# Design review: a minibinder against Lactobacillales thiamine diphosphokinase

The surface this binder covered on thiamine diphosphokinase from Lactobacillales ran along the edge of a β-sheet and onto the neighbouring helices. It offered backbone hydrogen bonds at the sheet edge, a tyrosine and several charged side chains nearby, and hydrophobic patches on the helices.

Target sequence: MIERGIDPLVAIGDFDSLKPAELQLVRDHIKDIRQSIPEKDDTDTQLGLKVALQEHHADRLDIYGATGGRLDHFLANLWMVLEPRFKPYAPKIRMIDKQNTITFFLPGTYQIEKEPDKKYLAFVALTPMDHLTLFDEKYQLNDYQVKHPMSLASNEFVGETARFKFGSGVMCVIQSKDINRYN

Starting binder, 71 residues: MSKLSKEEKEILEELKELIKERKKKGYKLKEISEKEGGVILQFKNVETGKRDVIFLPMEIFIKLFKALKLN

Computed backbone of the complex, before any changes:
């Protein structure tokens, strides 16, 4: 008899970065913890993310914590999708924080949904690109050629969806909202 | 016990929304894996078999666990 899609919660790893009390907290709340044998040469967060996408066959990877703190780390994470080894996974990756949802696209034609709490829409060409068309955004483009990387910021949804296409390159789309920064 | 900073509370609310979105679409949390200084939360859709993944820094994961129960 197949379980009705209700598999038990399981935790896998050695969790060696946890203090003993923290590990005990995890053990107290997760019944099925499976010890893994450590692999020593997997120190790159980018490699770990690649493993998650390849080995786990994820349809989407949401990355929390990639946009905070140091700008050089953010830029490294943003440009990761331009590397040949990561580029094929770009459509599966989102970077999320309290102000932004960041998504990536390879050439094609798309319709995206407005997030209810977001106000601003940016099209950030991470590369040169051709045939950029913004069909129904507040600021439209028709068959535009982007000759160098640039940010087409401060656009907006007119309705609940936005349609665009492009023929080459890598697009980054950011939906964002204002936040109170002075607390 | 309740030692969440204002920033940590805001992060927790964003993560709650991400988890709520998955549950609303029929996903259940199936696996937690330690990878590369963080934790991978794997969700599986009961009806479609699709898998969604959230990556969290380890410190965020522990604060979530202390403040909330993951069911």

Every structure and outcome described here was computed, and none was measured at the bench.

In the starting design, Arg51, Val53 and Phe55 of the binder's third strand paired with the target backbone between Asp59 and Tyr64. The binder's first helix lay over target Tyr64, flanked by salt bridges from binder Glu10 to target Lys98 and from binder Arg22 to target Asp62. Its second helix reached target Val26 and Ile30. Each step made one change to the running best and was compared with it.

## 1. Arginine in place of Ile54

Binder Ile54, in the middle of the third strand, only grazed target Asp62. With arginine there, the design ranked lower and the change was dropped.

The variant could not be placed reliably on the target. Arginine might seem a natural partner for an aspartate, but the β-branched, hydrophobic isoleucine may have mattered more as a support for the pairing strand.

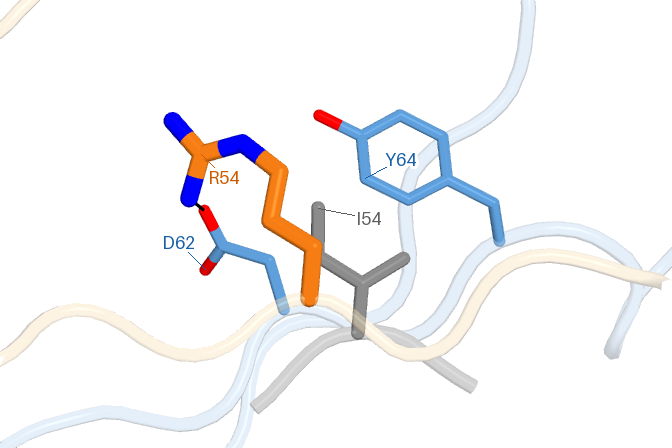
Arginine in place of binder Ile54, near target Asp62 and Tyr64, with the old side chain gray, the new one orange and target residues blue. In every panel, a dashed line is a polar contact in that particular model; the discussion ignores those that don't recur across predictions.

## 2. Glutamine in place of Glu36

Glu36 sat in a binder loop, in light contact with target Asp44 and Gly48. Glutamine left the predicted affinity about the same, so the starting design stayed.

The binder shifted, and Gln36 rested against target Leu47. Removing a negative charge near an aspartate could have eased repulsion, but no net benefit appeared.

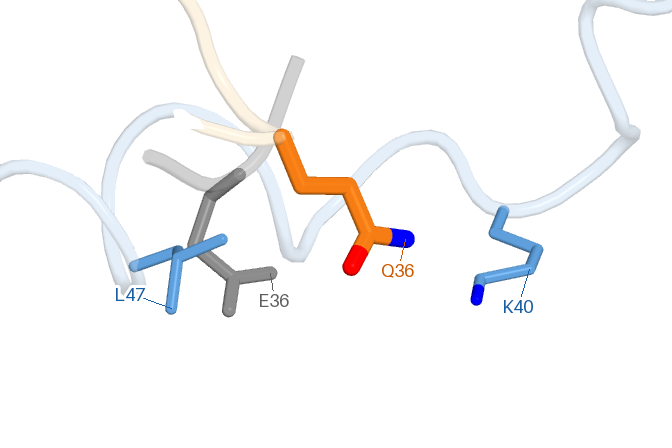
Glutamine in place of binder Glu36, with target Lys40 and Leu47 and the old binder laid onto the new pose.

## 3. Glutamate in place of Met58

Met58, in the binder's second helix, had no consistent partner on the target. The glutamate variant ranked about level with the running best and was not kept.

Its position on the target was uncertain, so the tie was weak evidence that this site tolerated a charge.

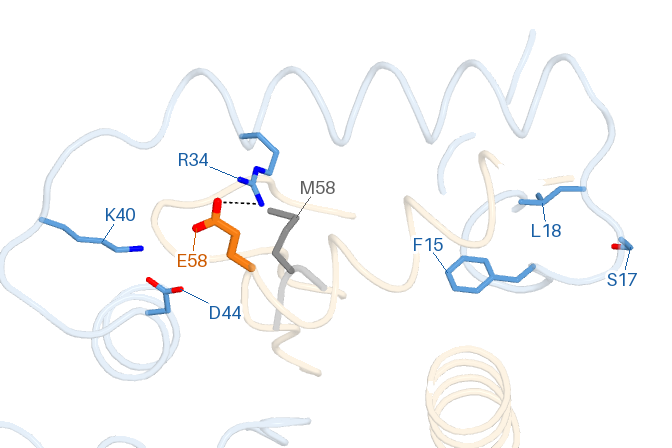
Glutamate in place of binder Met58, with target residues including Phe15, Leu18, Arg34 and Lys40.

## 4. Serine in place of Ala67

Further along the same helix, binder Ala67 also lacked a lasting target contact. Serine made no appreciable difference to the modelled interaction, and alanine was retained.

Ser67 found no partner either. Elsewhere, binder Glu7 met target Lys98 while Glu10 lost its salt bridge to that lysine, and some packing moved from the binder's first helix to its third strand. These exchanges apparently balanced out.

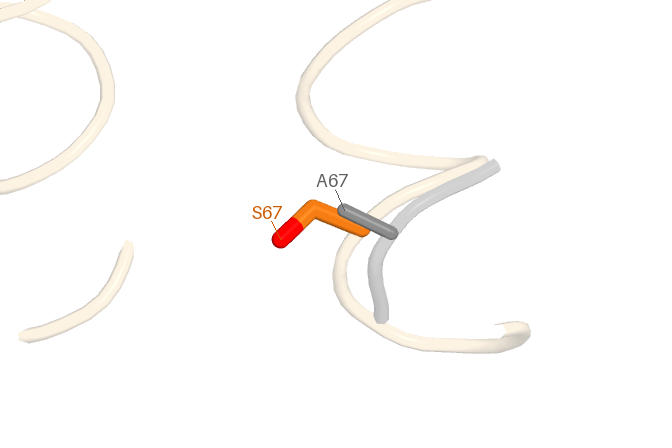
Serine in place of binder Ala67, with no target residue close enough to be drawn.

## 5. Isoleucine in place of Glu34

Glu34, on the binder's first strand, made no persistent contact with the target. With isoleucine, the modelled interaction got much stronger, and this variant became the running best.

The binder settled into a shifted pose, with Ile34 against target Leu18, Glu22 and Val26 and its backbone hydrogen-bonded to Glu22. A nonpolar side chain probably suited this partly hydrophobic patch, where glutamate would have faced another acid. Isoleucine's preference for strands may also have contributed.

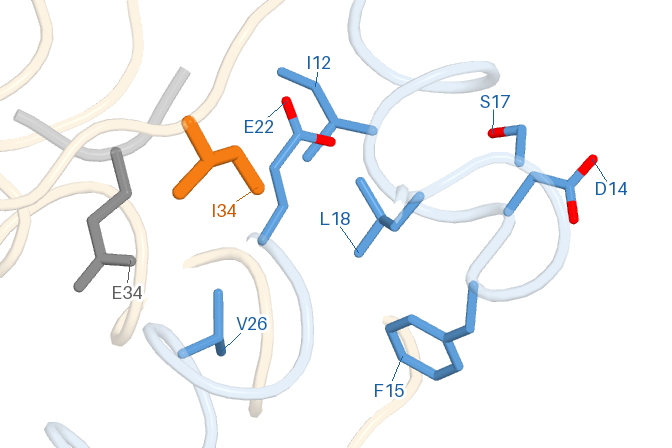
Isoleucine in place of binder Glu34, with target residues including Phe15, Leu18, Glu22 and Val26.

## 6. Glutamate in place of Lys35

The adjacent binder residue, Lys35, brushed target Leu25. Reversing its charge left the ranking essentially unchanged, and lysine stayed.

The pose moved, Glu35 lay against target Val51, and binder Phe61 lost contact with target Ile12. Neither side chain at position 35 had a charged partner, which may explain why the sign mattered so little.

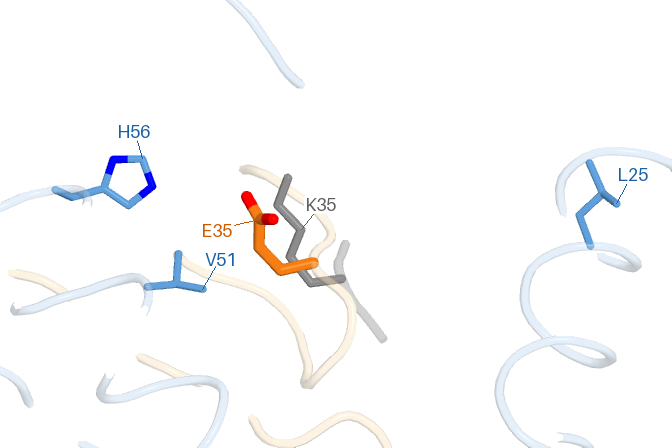
Glutamate in place of binder Lys35, with target Leu25, Val51 and His56.

## 7. Tyrosine in place of Phe65

In the running best, Phe65 of the binder's second helix nestled against target Phe15 and Val26. Predicted affinity was higher with tyrosine, which was carried forward alongside Ile34.

Tyr65 itself only skimmed target Phe15 and Asp16, so its own contacts did not explain the gain. Farther away, binder Glu14 formed hydrogen bonds to target Tyr64 and the backbone of Lys98, and binder Phe55 met target Ile63. The added hydroxyl may have favored a subtly different fit.

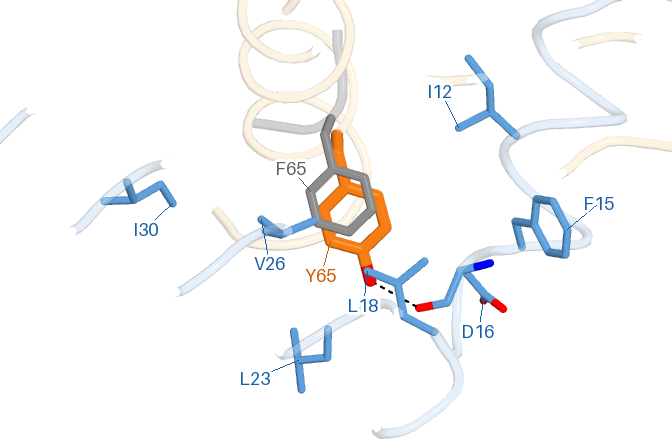
Tyrosine in place of binder Phe65, with target residues including Phe15, Asp16, Val26 and Ile30.

## 8. Glutamine in place of Lys16

Lys16, in the binder's first helix, lay just within reach of target Asp7. Glutamine was expected neither to help nor to hurt, and was not adopted.

Gln16 hydrogen-bonded to the backbone of target Ala11 and leaned on Ile12, while other binder residues gained contacts with target Pro8, Leu9 and Ala11. However, binder Glu14 lost its bond to the target Lys98 backbone, and binder Leu18 left target Ile96. Gains on one patch seemed to be offset on another.

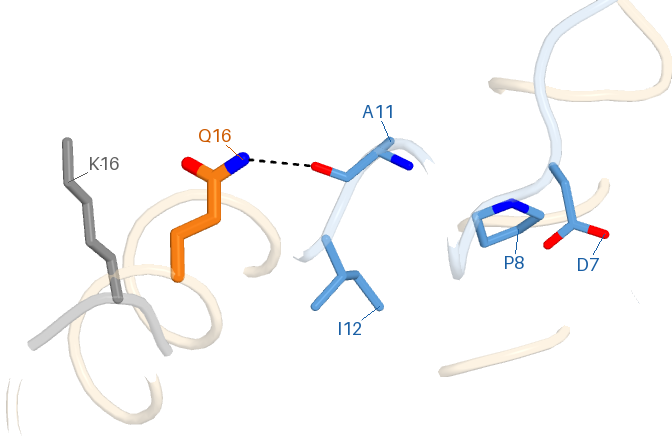
Glutamine in place of binder Lys16, with target Asp7, Pro8, Ala11 and Ile12.

## 9. Lysine in place of Arg22

Arg22, also in the binder's first helix, formed a salt bridge with target Asp62 while lying close to the positive charge of target Arg94. Lysine ranked about the same, and the running best kept arginine.

Lys22 preserved both relationships, suggesting that either flexible, positive side chain could serve. Elsewhere, a backbone bond between binder Arg51 and target Arg60 disappeared, while contacts were gained with target Glu22, Val26 and Ile30.

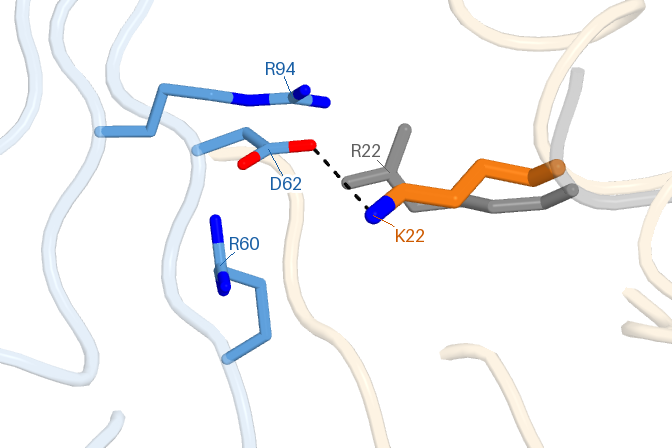
Lysine in place of binder Arg22, with target Arg60, Asp62 and Arg94.

## 10. Tryptophan in place of Arg22

This step put a large aromatic side chain where binder Arg22 had paired with target Asp62. Predicted affinity was far lower, and the change was discarded.

No dependable pose emerged, so new contacts could not be assigned. Since lysine had been tolerated, the likeliest causes were the loss of the positive charge facing Asp62, the bulk of the rigid ring, or both.

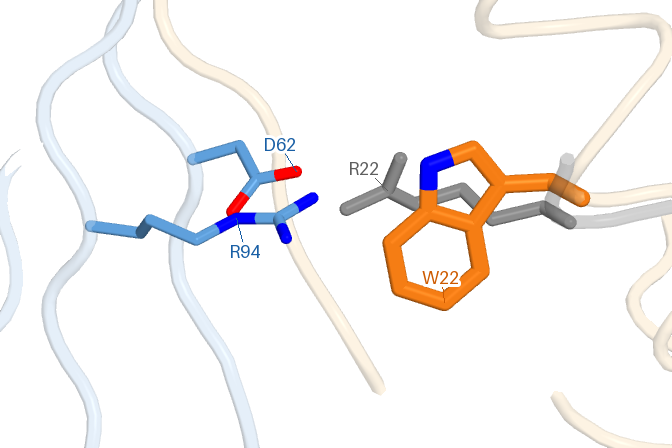
Tryptophan in place of binder Arg22, laid onto the earlier design's pose, with target Asp62 and Arg94.

## 11. Asparagine in place of Gly37

Gly37, in the loop after the binder's first strand, made glancing contact with target Asp44 and Leu47. The modelled interaction got weaker with asparagine, so glycine remained.

Asn37 pressed more closely on both residues, but the binder shifted, and its Glu14 lost the hydrogen bonds to target Tyr64 and Lys98. Glycine's small size and backbone freedom may have let the loop approach without displacing the rest of the binder.

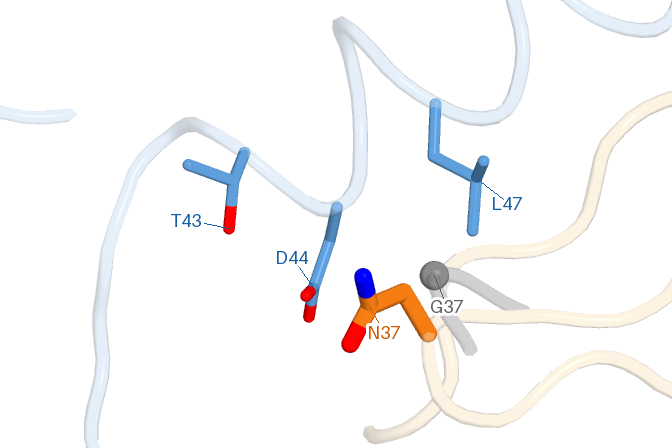
Asparagine in place of binder Gly37, with target Thr43, Asp44 and Leu47 and the old binder laid onto the new pose.

## 12. Histidine in place of Lys30

Lys30, on the binder's first strand, lightly touched target Met1 and Ile2. Histidine was expected to hurt binding and was set aside.

His30 held no regular target contact, although binder Tyr65 gained packing with target Val26, as did binder Lys69 with target Phe15. These contacts offered no clear reason for the decline.

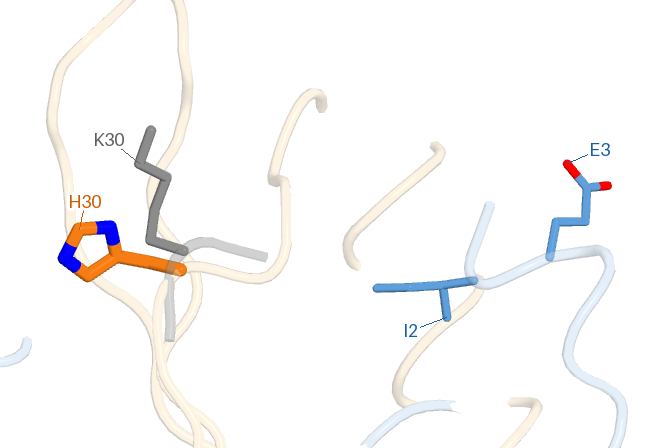
Histidine in place of binder Lys30, with target Ile2 and Glu3.

## 13. Methionine in place of Glu31

Next along that strand, binder Glu31 had only marginal contact with target Ile2. The methionine variant ranked far lower, leaving the running best as it was.

The pose changed, and Met31 made only faint contact with target Val10 and His56. A hydrophobic side chain here may have encouraged a poorer placement, though such slight contacts did not account for the size of the loss.

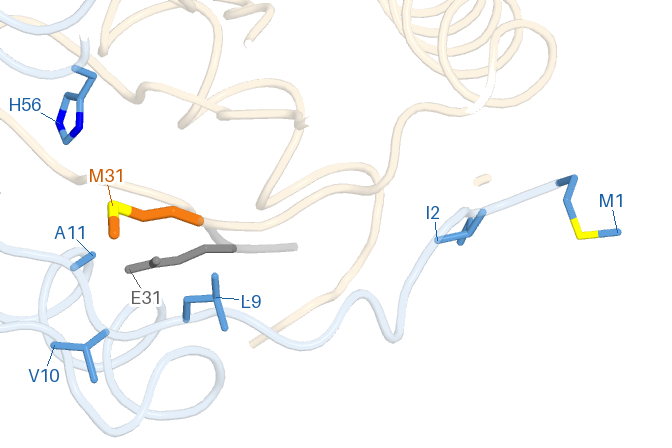
Methionine in place of binder Glu31, with target residues including Ile2, Val10 and His56.

## 14. Alanine in place of Glu14

Glu14, in the binder's first helix, lay against target Tyr64 and Lys98, hydrogen-bonding to the tyrosine and to the lysine's backbone. Trimming it to alanine strengthened the modelled interaction, and Ala14 joined Ile34 and Tyr65 in the running best.

Ala14 kept only the packing against Tyr64. The lost hydrogen bonds may not have repaid the cost of drawing a carboxylate partly out of water, and alanine's strong preference for helices could also have helped.

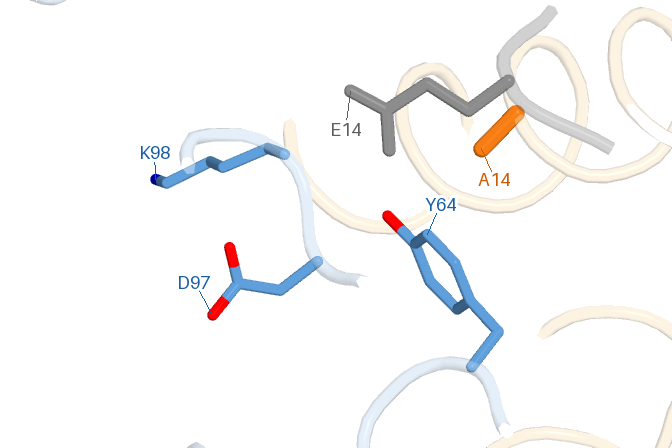
Alanine in place of binder Glu14, with target Tyr64, Asp97 and Lys98.

## 15. Tyrosine in place of Asp52

Asp52, on the binder's third strand, sat against target Arg60. Tyrosine made the modelled interaction much weaker, and aspartate was kept.

Tyr52 contacted target Arg60 and Asp62 and hydrogen-bonded to the latter. In the shifted pose, binder Arg22 lost its salt bridge to Asp62 and approached the like charge of Arg60. Binder Ala14 and Leu18 also came away from target Tyr64 and Ile96, although binder Leu15 and Ile54 now reached Tyr64. The ring probably competed with Arg22 for Asp62 while removing a negative charge from an arginine-rich area.

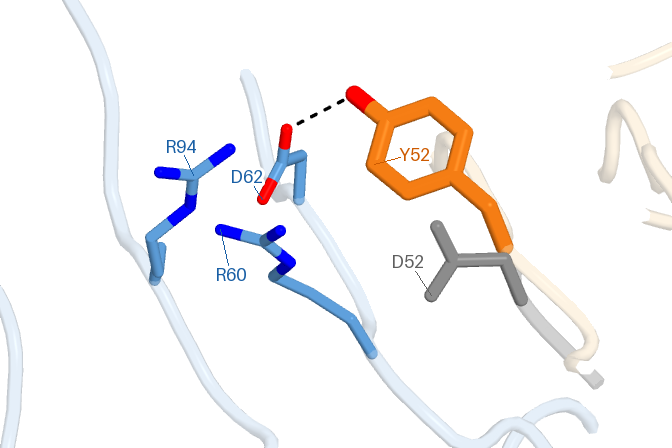
Tyrosine in place of binder Asp52, with target Arg60, Asp62 and Arg94.

## The overall best design

The variant from step 14 was the best overall and ranked far higher than the start. It carried alanine in place of Glu14, isoleucine in place of Glu34 and tyrosine in place of Phe65, and its interface was predicted with confidence.

Final binder: MSKLSKEEKEILEALKELIKERKKKGYKLKEISIKEGGVILQFKNVETGKRDVIFLPMEIFIKLYKALKLN

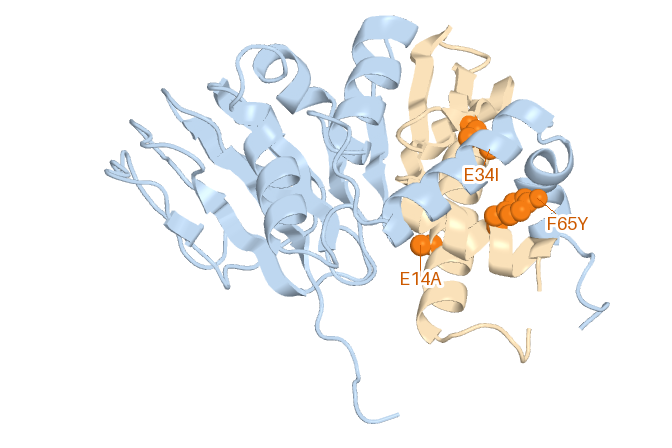
The whole final complex, with the target pale blue, the binder pale orange and the side chains of binder Ala14, Ile34 and Tyr65 as orange spheres.

## What this target wants from a binder

The predictions favored a binder strand paired with the target's sheet edge, held by binder Arg51, Val53 and Phe55, with hydrophobic side chains covering the adjacent helices. The largest predicted gain came from a branched, nonpolar residue at binder position 34, facing target Leu18 and Glu22. In the final model, binder Met58, Phe61, Ile62 and Leu68 covered the patch around target Phe15, Val26 and Ile30. Tyrosine was preferred to phenylalanine at binder position 65, despite little direct contact.

On the binder's first helix, the predictions favored a small residue at position 14, against target Tyr64, and arginine or lysine at position 22, opposite target Asp62. Further salt bridges joined binder Glu10 to target Lys98 and binder Lys69 to target Asp16.

The changes to avoid, by these predictions, were above all bulky aromatics at binder positions 22 and 52 and methionine at 31. Arginine at 54, asparagine at 37 and histidine at 30 also ranked lower, so a residue with little target contact was not necessarily free to change.